# A nanobody against a Streptomyces dehydrogenase, swap by swap

The target, a short subunit dehydrogenase from an unclassified Streptomyces: MTATTTDRRVIVVTGVSSGFGSLAAGALAAAGHTVYAGMRATADRNAPRVAELAALAAADGVDVRGIEMDVQDQVSVDAAIDRIVAERGRLDAVVHNAGHMTLGPAEAFTPEQLAALYDVNVLSTQRVNRAALPHLRRRCRSGAPLGLPGPSRRETNRS

The starting binder, a 119-residue nanobody: QVQLVESGGGLVQAGGSLRLSCAASGIIDNILRMGWYRQAPGKERELVAGIYLINGRAYYADSVKGRFTISRDNAKNTVYLQMNSLKPEDTAVYYCAALRGLSFSPAYWGQGTQVTVSS

Computed backbone of the complex, before any changes:
Amino acid sequence: MTATTTDRRVIVVTGVSSGFGSLAAGALAAAGHTVYAGMRATADRNAPRVAELAALAAADGVDVRGIEMDVQDQVSVDAAIDRIVAERGRLDAVVHNAGHMTLGPAEAFTPEQLAALYDVNVLSTQRVNRAALPHLRRRCRSGAPLGLPGPSRRETNRS
Amino acid sequence: QVQLVESGGGLVQAGGSLRLSCAASGIIDNILRMGWYRQAPGKERELVAGIYLINGRAYYADSVKGRFTISRDNAKNTVYLQMNSLKPEDTAVYYCAALRGLSFSPAYWGQGTQVTVSS
Repeated sequence: MTATTTDRRVIVVTGVSSGFGSLAAGALAAAGHTVYAGMRATADRNAPRVAELAALAAADGVDVRGIEMDVQDQVSVDAAIDRIVAERGRLDAVVHNAGHMTLGPAEAFTPEQLAALYDVNVLSTQRVNRAALPHLRRRCRSGAPLGLPGPSRRETNRS
Repeated sequence: QVQLVESGGGLVQAGGSLRLSCAASGIIDNILRMGWYRQAPGKERELVAGIYLINGRAYYADSVKGRFTISRDNAKNTVYLQMNSLKPEDTAVYYCAALRGLSFSPAYWGQGTQVTVSS
């Protein structure tokens, strides 16, 4: 039996096509939260994954779905966040999972390879935080239970 | 690498009960769910019940709701299927399965245990 709606949160997890993101999204869904699993190419190579999540949600009785979100593209991120808020009226938390680490000697990376790693691992979180923060702040100002704090569009306090 | 070992199958009269066990061993750190599937002769393998290991949230096929209960003992890495009010239609090979993350399809299967329900 799921918990009451008073503790249900609306959560987006970035980078859920595989790996740790899938574990994180699954754990949150098992706890009764509404989970948006962010991934790329949901109408193309990941369309089967989106369909698989829908079937799993129905079979398991959990609230999880795929959503198009390329964390390297601010327009994609903005659209995903806007869609979540349009569908659910709120966004309570962001779980930053997209990106990857490459292990190796630093001198083996070209400047271009380092820039790409920085973009997907560091700048991605700023893109998502900037899109999400106005909606997290709206909940805080309305007196609703606070989600995770994030940076402000007017003044940022990086977390 | 995950190994799954089922036990508890057998022959039982209609209306009776059986309890299946599945012990998991190996590297299980990315296994989010475990479950039971069954396959009757000439039919496709179908979900019976599953359980989320982190909090024990269970889910069931419509055909077994109210009669079967899945549970877990994380200290032993074991899941159980208590099958009550058994019907001849429950006759099948029952397979334990382990699933990574939010995958729909199991990553690992046991070898199966036969359950036969006689009228």

The site was mostly helical, with small and nonpolar target residues (A25, G26, A27, A30, L53, L56, V62) among charged ones (R49, E52, D60). The binder met it with all three variable loops, CDR1, CDR2 and CDR3.

Numbering is sequential along each chain and follows no antibody scheme. Each step altered the best binder so far, called the parent sequence. All structures and binding changes here were computed predictions, not observations.

## 1. Position 103

With S to D at position 103, predicted affinity improved. This CDR3 serine had grazed target R49, E52 and L56; aspartate grazed S22, R49 and L56, while binder F104 lost its backbone hydrogen bond to target E52. These contacts did not explain the gain. The swap was carried forward.

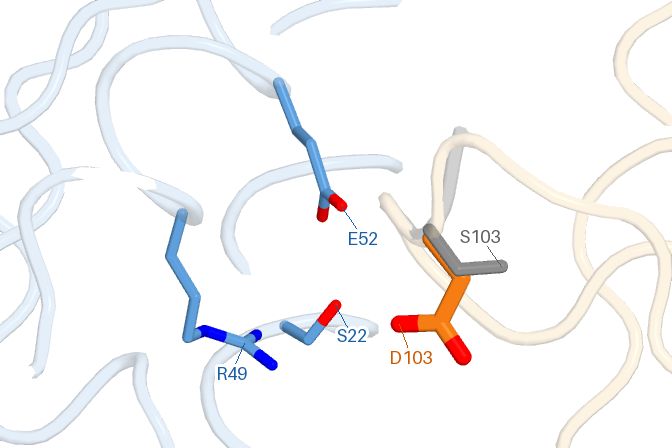
S to D at position 103, with the old side chain gray, the new one orange, and target S22, R49 and E52 blue. Throughout, dashed lines are the polar contacts of just the one model drawn; only those that persist from model to model count as bonds in the text.

## 2. Position 104

The variant with F to L at position 104 was predicted to bind about as well as the parent sequence. Both side chains rested against target E52, A55 and L56, suggesting that this patch needed no aromatic ring. Phenylalanine stayed.

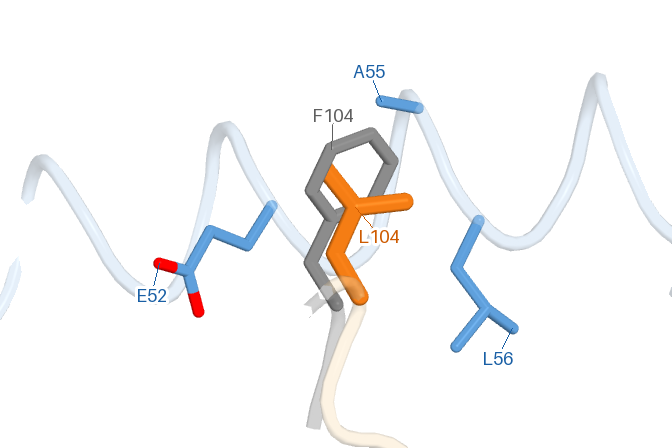
F to L at position 104, with target E52, A55 and L56.

## 3. Positions 30, 57 and 59

The binder bearing N to G at position 30, R to Y at 57 and Y to K at 59 fell far below the parent sequence in predicted binding. It could not be placed reliably. Previously, binder N30 had brushed target L23, Y59 had lain against target D60, and R57 had covered target A30 and V62 while hydrogen-bonding to the G61 backbone. No single swap could be blamed, and none was kept.

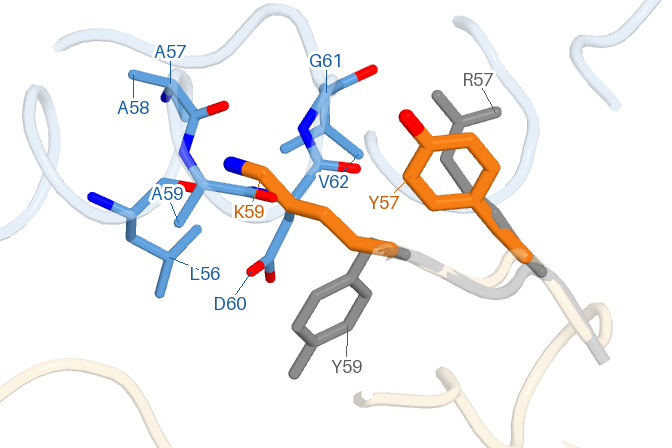
R to Y at position 57 and Y to K at 59, overlaid on the earlier pose near target D60, G61 and V62.

## 4. Position 59

Swapping Y to Q at position 59 was expected to weaken binding greatly. Glutamine still met target D60, and binder R57 gained a hydrogen bond to that residue's backbone. However, binder Y52 and N55 lost their packing against target V62 and A30, respectively. The ring may have helped seat CDR2, and tyrosine stayed.

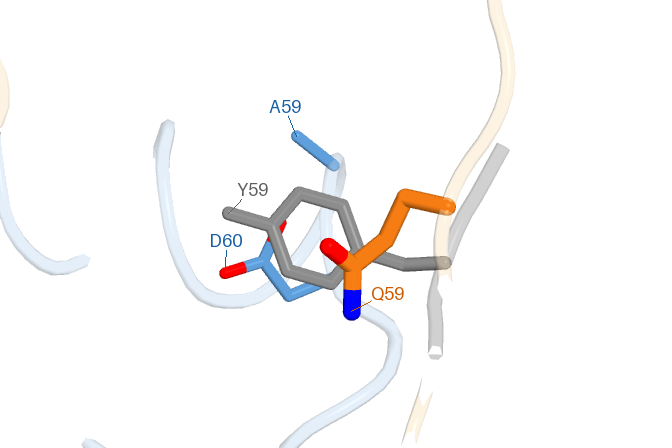
Y to Q at position 59, with target A59 and D60.

## 5. Positions 52, 57 and 102

The variant with Y to P at position 52, R to K at 57 and L to N at 102 bound far less strongly, as modelled, and was dropped. Its placement was uncertain. Proline lacked the hydroxyl that binder Y52 had offered target D60, and asparagine was polar where L102 had met target A25, G26, L53 and L56. Any of the three swaps could have contributed.

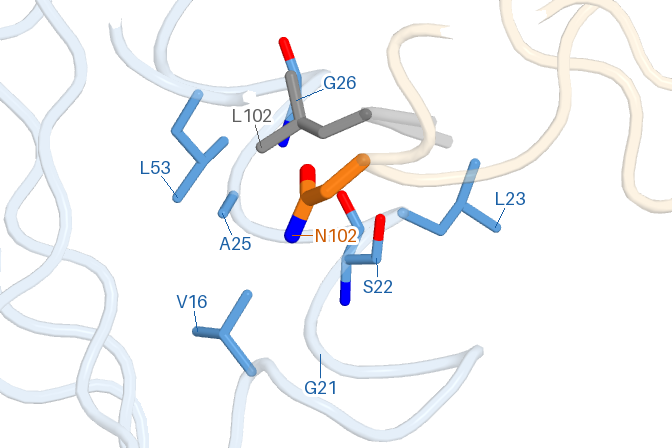
L to N at position 102, overlaid on the earlier pose near target A25, G26 and L53.

## 6. Positions 30, 103 and 104

For N to D at position 30, D to R at 103 and F to L at 104, the computed verdict was improved binding. Binder R103 formed a salt bridge with target E52, despite the nearby positive charge of target R49, and L104 restored the backbone hydrogen bond to E52. Binder I54 and L102 gained packing against target A27 and S22, respectively, while position 30 still only brushed target L23.

The salt bridge was a plausible contributor, since leucine alone had changed little in step 2, but arginine was not tried separately. All three swaps entered the parent sequence.

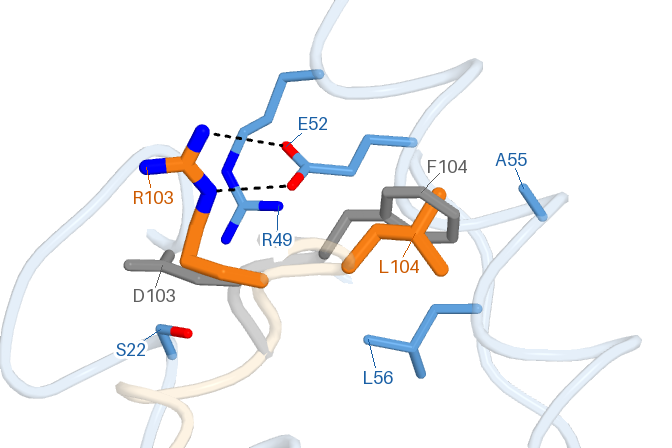
D to R at position 103 and F to L at 104, with target R49, E52, A55 and L56.

## 7. Positions 57, 59 and 103

With R to N at position 57, Y to T at 59 and R to K at 103, predicted affinity worsened sharply. Lysine preserved the salt bridge to target E52 and threonine still met target D60, but the short asparagine lost arginine's hold on target A30, G61 and V62. That hinted at CDR2, although binder L102 also lost packing against target S22. The swaps were discarded.

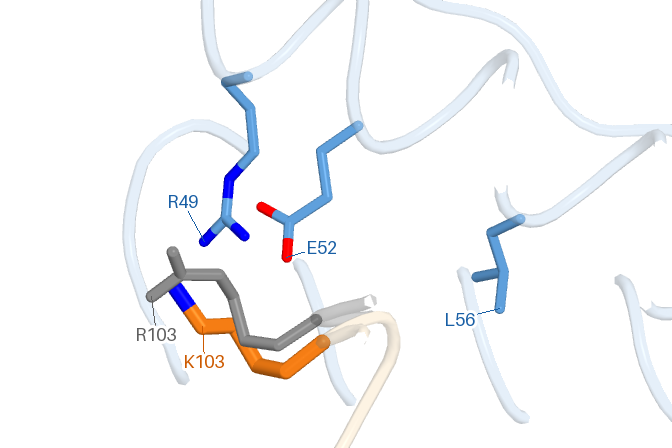
R to K at position 103, with target R49, E52 and L56.

## 8. Position 32

The variant with L to R at position 32 was predicted to bind far worse, and no dependable complex emerged. This CDR1 leucine had lain against target G26, where the absence of a side chain leaves the helix backbone exposed. A long, charged replacement probably fitted poorly there. Leucine stayed.

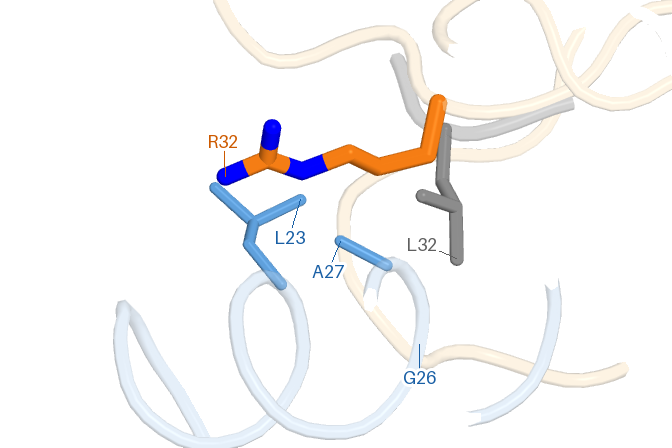
L to R at position 32, overlaid on the earlier pose near target L23, G26 and A27.

## 9. Position 54

The binder bearing I to L at position 54 underperformed the parent sequence in predicted binding. Isoleucine had packed against target A27, whereas leucine only skimmed it. Because the two are isomers, shape probably mattered, with branching close to the backbone fitting better. Isoleucine stayed.

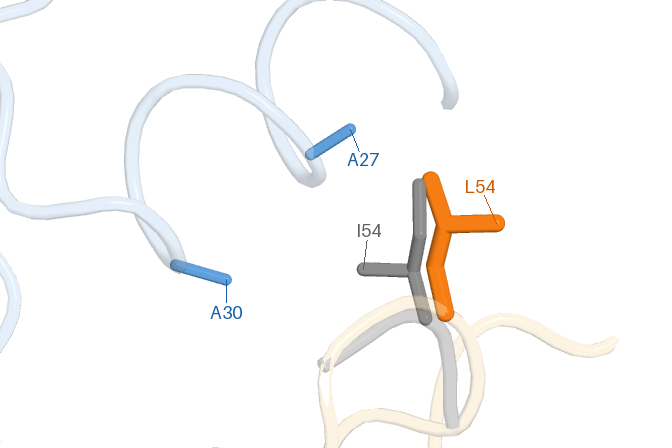
I to L at position 54, with target A27 and A30.

## 10. Position 52

Swapping Y to L at position 52 was expected to weaken binding severely, and left the binder's placement unresolved. Tyrosine had spanned target A30, D60 and V62 and hydrogen-bonded to D60. Leucine offered neither ring nor hydroxyl, so hydrophobicity alone seemed insufficient. The swap was dropped.

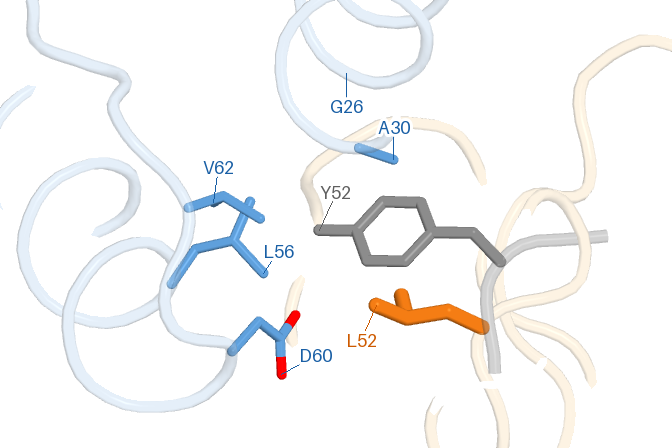
Y to L at position 52, with target A30, D60 and V62.

## 11. Positions 32, 52 and 103

The variant with L to F at position 32, Y to H at 52 and R to G at 103 bound far less strongly, as modelled. It sat differently on the target. Binder positions 32 and 52 lost steady contact, and glycine merely brushed target S22 and L23 where arginine had paired with E52. The effects could not be separated, and the parent sequence stood.

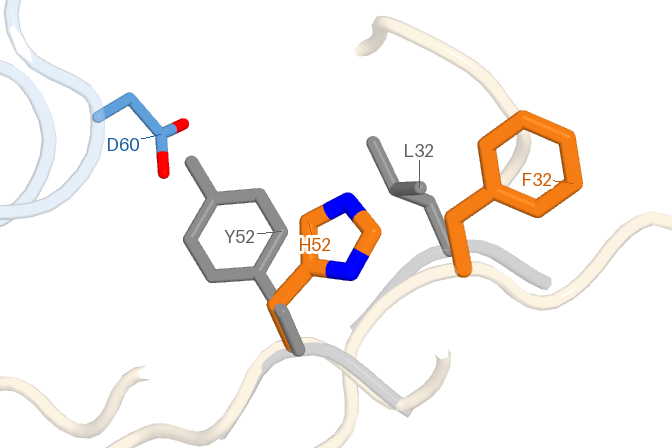
Y to H at position 52 and L to F at 32, with target D60 and the old binder overlaid on the new pose.

## 12. Positions 32, 101 and 102

For L to I at position 32, G to Y at 101 and L to I at 102, the computed verdict was greatly reduced binding. No trustworthy arrangement was found. Both leucines had packed against target G26, and the glycine had lightly touched target S22 and L23. Altered branching or added bulk may have spoiled this close approach. None was kept.

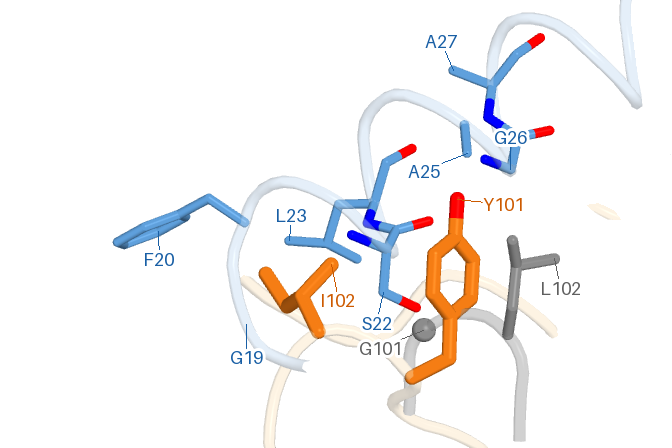
G to Y at position 101 and L to I at 102, overlaid on the earlier pose near target S22, L23 and G26.

## 13. Position 105

With S to T at position 105, predicted affinity was roughly maintained. Either residue only grazed target E52, consistent with a peripheral position. New contacts from binder L32 to target L23 and binder R57 to the target A30 backbone brought no clear benefit. Serine stayed.

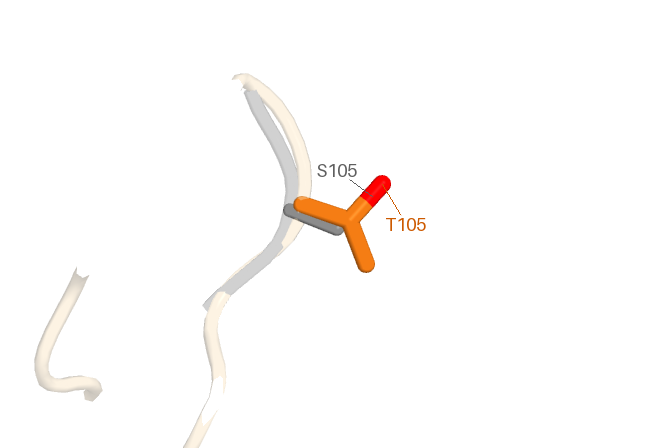
S to T at position 105, with no target residue near enough to draw.

## 14. Positions 102, 104 and 105

The variant with L to V at position 102, L to G at 104 and S to A at 105 was predicted to bind far worse and had no reliable placement. Between them, the leucines had covered target A25, G26, L53, A55 and L56. Shrinking both probably removed too much nonpolar surface. The parent sequence stood.

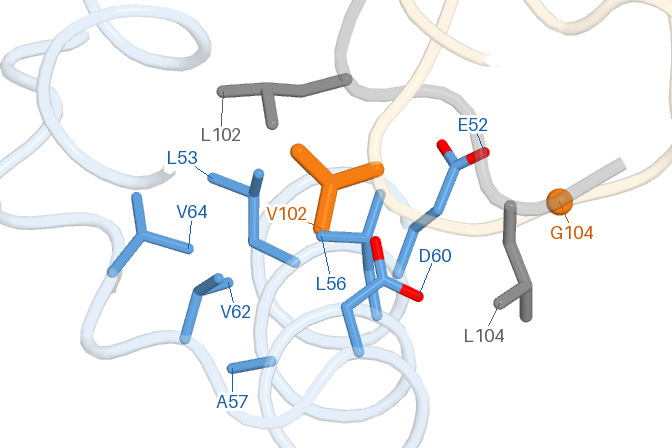
L to V at position 102 and L to G at 104, overlaid on the earlier pose near target E52, L53 and L56.

## 15. Positions 29, 57 and 104

The binder bearing D to Q at position 29, R to Q at 57 and L to F at 104 trailed the parent sequence badly in predicted binding and was discarded. Its orientation was uncertain. Binder D29 had scarcely reached target L23, and F104 had been tolerated earlier. Suspicion therefore fell, without proof, on losing the arginine that met target A30, G61 and V62.

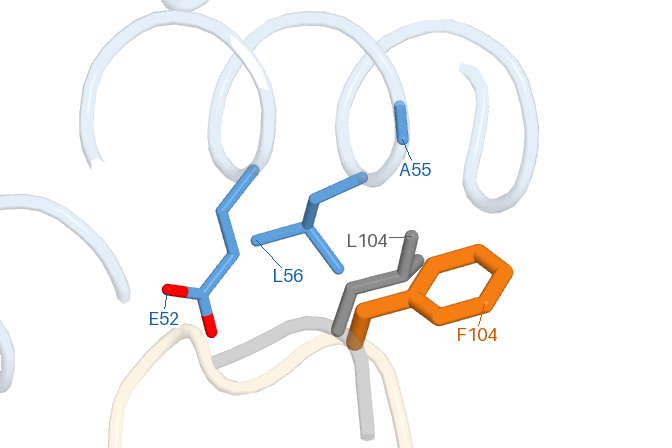
L to F at position 104, with target E52, A55 and L56.

## 16. Positions 54, 56 and 59

Swapping I to V at position 54, G to D at 56 and Y to F at 59 was expected to strengthen binding. Valine kept the packing against target A27, phenylalanine kept that against target D60, and binder position 56 still made no stable contact. Retaining the early branch and the ring may have made these swaps tolerable, but the contacts left the gain unexplained. All three were carried forward.

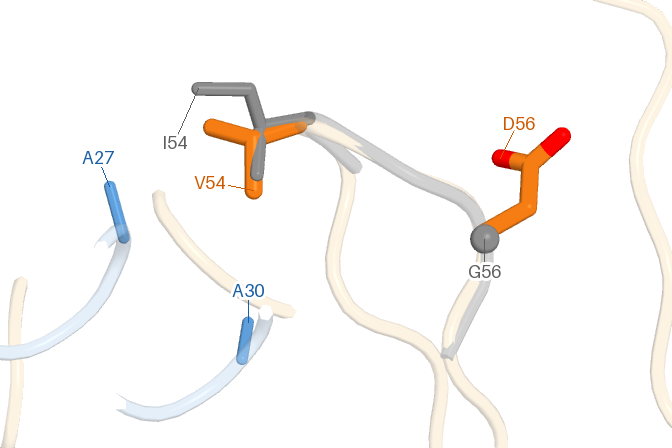
I to V at position 54 and G to D at 56, with target A27 and A30.

## 17. Positions 29, 59 and 102

The variant with D to E at position 29, F to L at 59 and L to I at 102 bound far less strongly, as modelled. Positions 29 and 59 kept their contacts, but isoleucine lost packing against target A25 and G26. Binder R33, Y52 and N55 also lost packing against target L56, V62 and A30, respectively. These losses apparently outweighed new contacts from binder L32 and R57. The swaps were dropped.

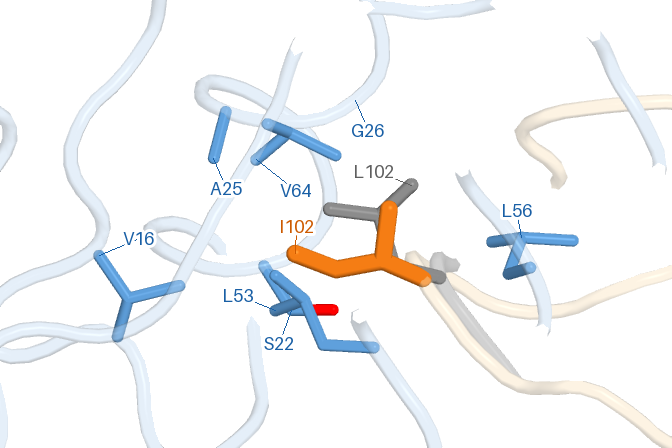
L to I at position 102, with target S22, A25, G26, L53 and L56.

## 18. Position 33

For R to H at position 33, the computed verdict was greatly reduced binding, with no credible placement. Arginine had lain against target L56 and D60 and formed a salt bridge with D60. Histidine, shorter and usually neutral, probably could not reproduce that pairing. Arginine stayed.

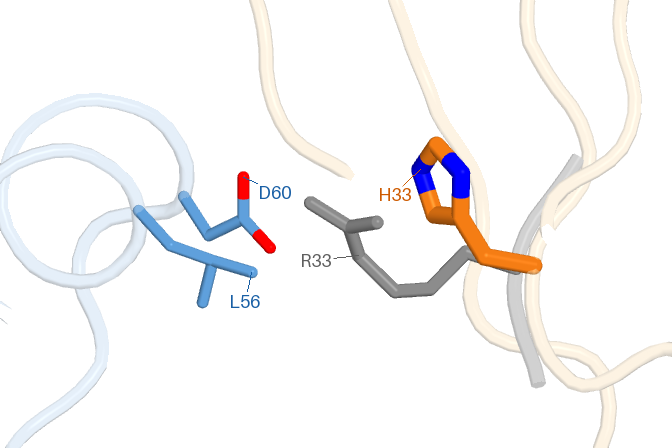
R to H at position 33, overlaid on the earlier pose near target L56 and D60.

## The resulting design

The best design came from step 16: QVQLVESGGGLVQAGGSLRLSCAASGIIDDILRMGWYRQAPGKERELVAGIYLVNDRAFYADSVKGRFTISRDNAKNTVYLQMNSLKPEDTAVYYCAALRGLRLSPAYWGQGTQVTVSS

It differed from the start by binder D30, V54, D56, F59, R103 and L104. It was predicted to bind far better, and its interface was modelled with confidence.

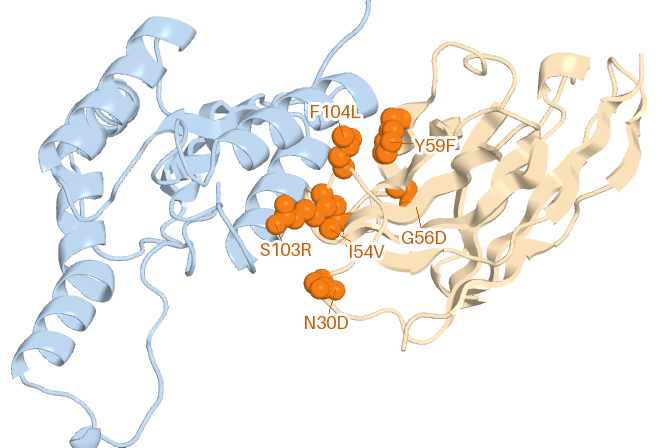
The final complex, with the target pale blue, the binder pale orange and side chains that differ from the start as orange spheres.

The predictions favored surrounding target D60 with binder R33 for a salt bridge, Y52 for packing and a hydrogen bond, and an aromatic ring at 59. Binder N55 and R57 hydrogen-bonded to the target backbone nearby. Every variant lacking R57 fared far worse, though each carried other swaps.

Against the target's small and nonpolar residues, the predictions favored leucine at binder positions 32 and 102, valine or isoleucine at 54, and leucine or phenylalanine at 104. Arginine at 103 paired with target E52, although aspartate had also improved on serine, so positive charge seemed optional.

The changes to avoid, by these predictions, were adding charge at binder position 32, shortening the arginines at 33 or 57, removing the rings at 52 or 59, and treating leucine and isoleucine as interchangeable.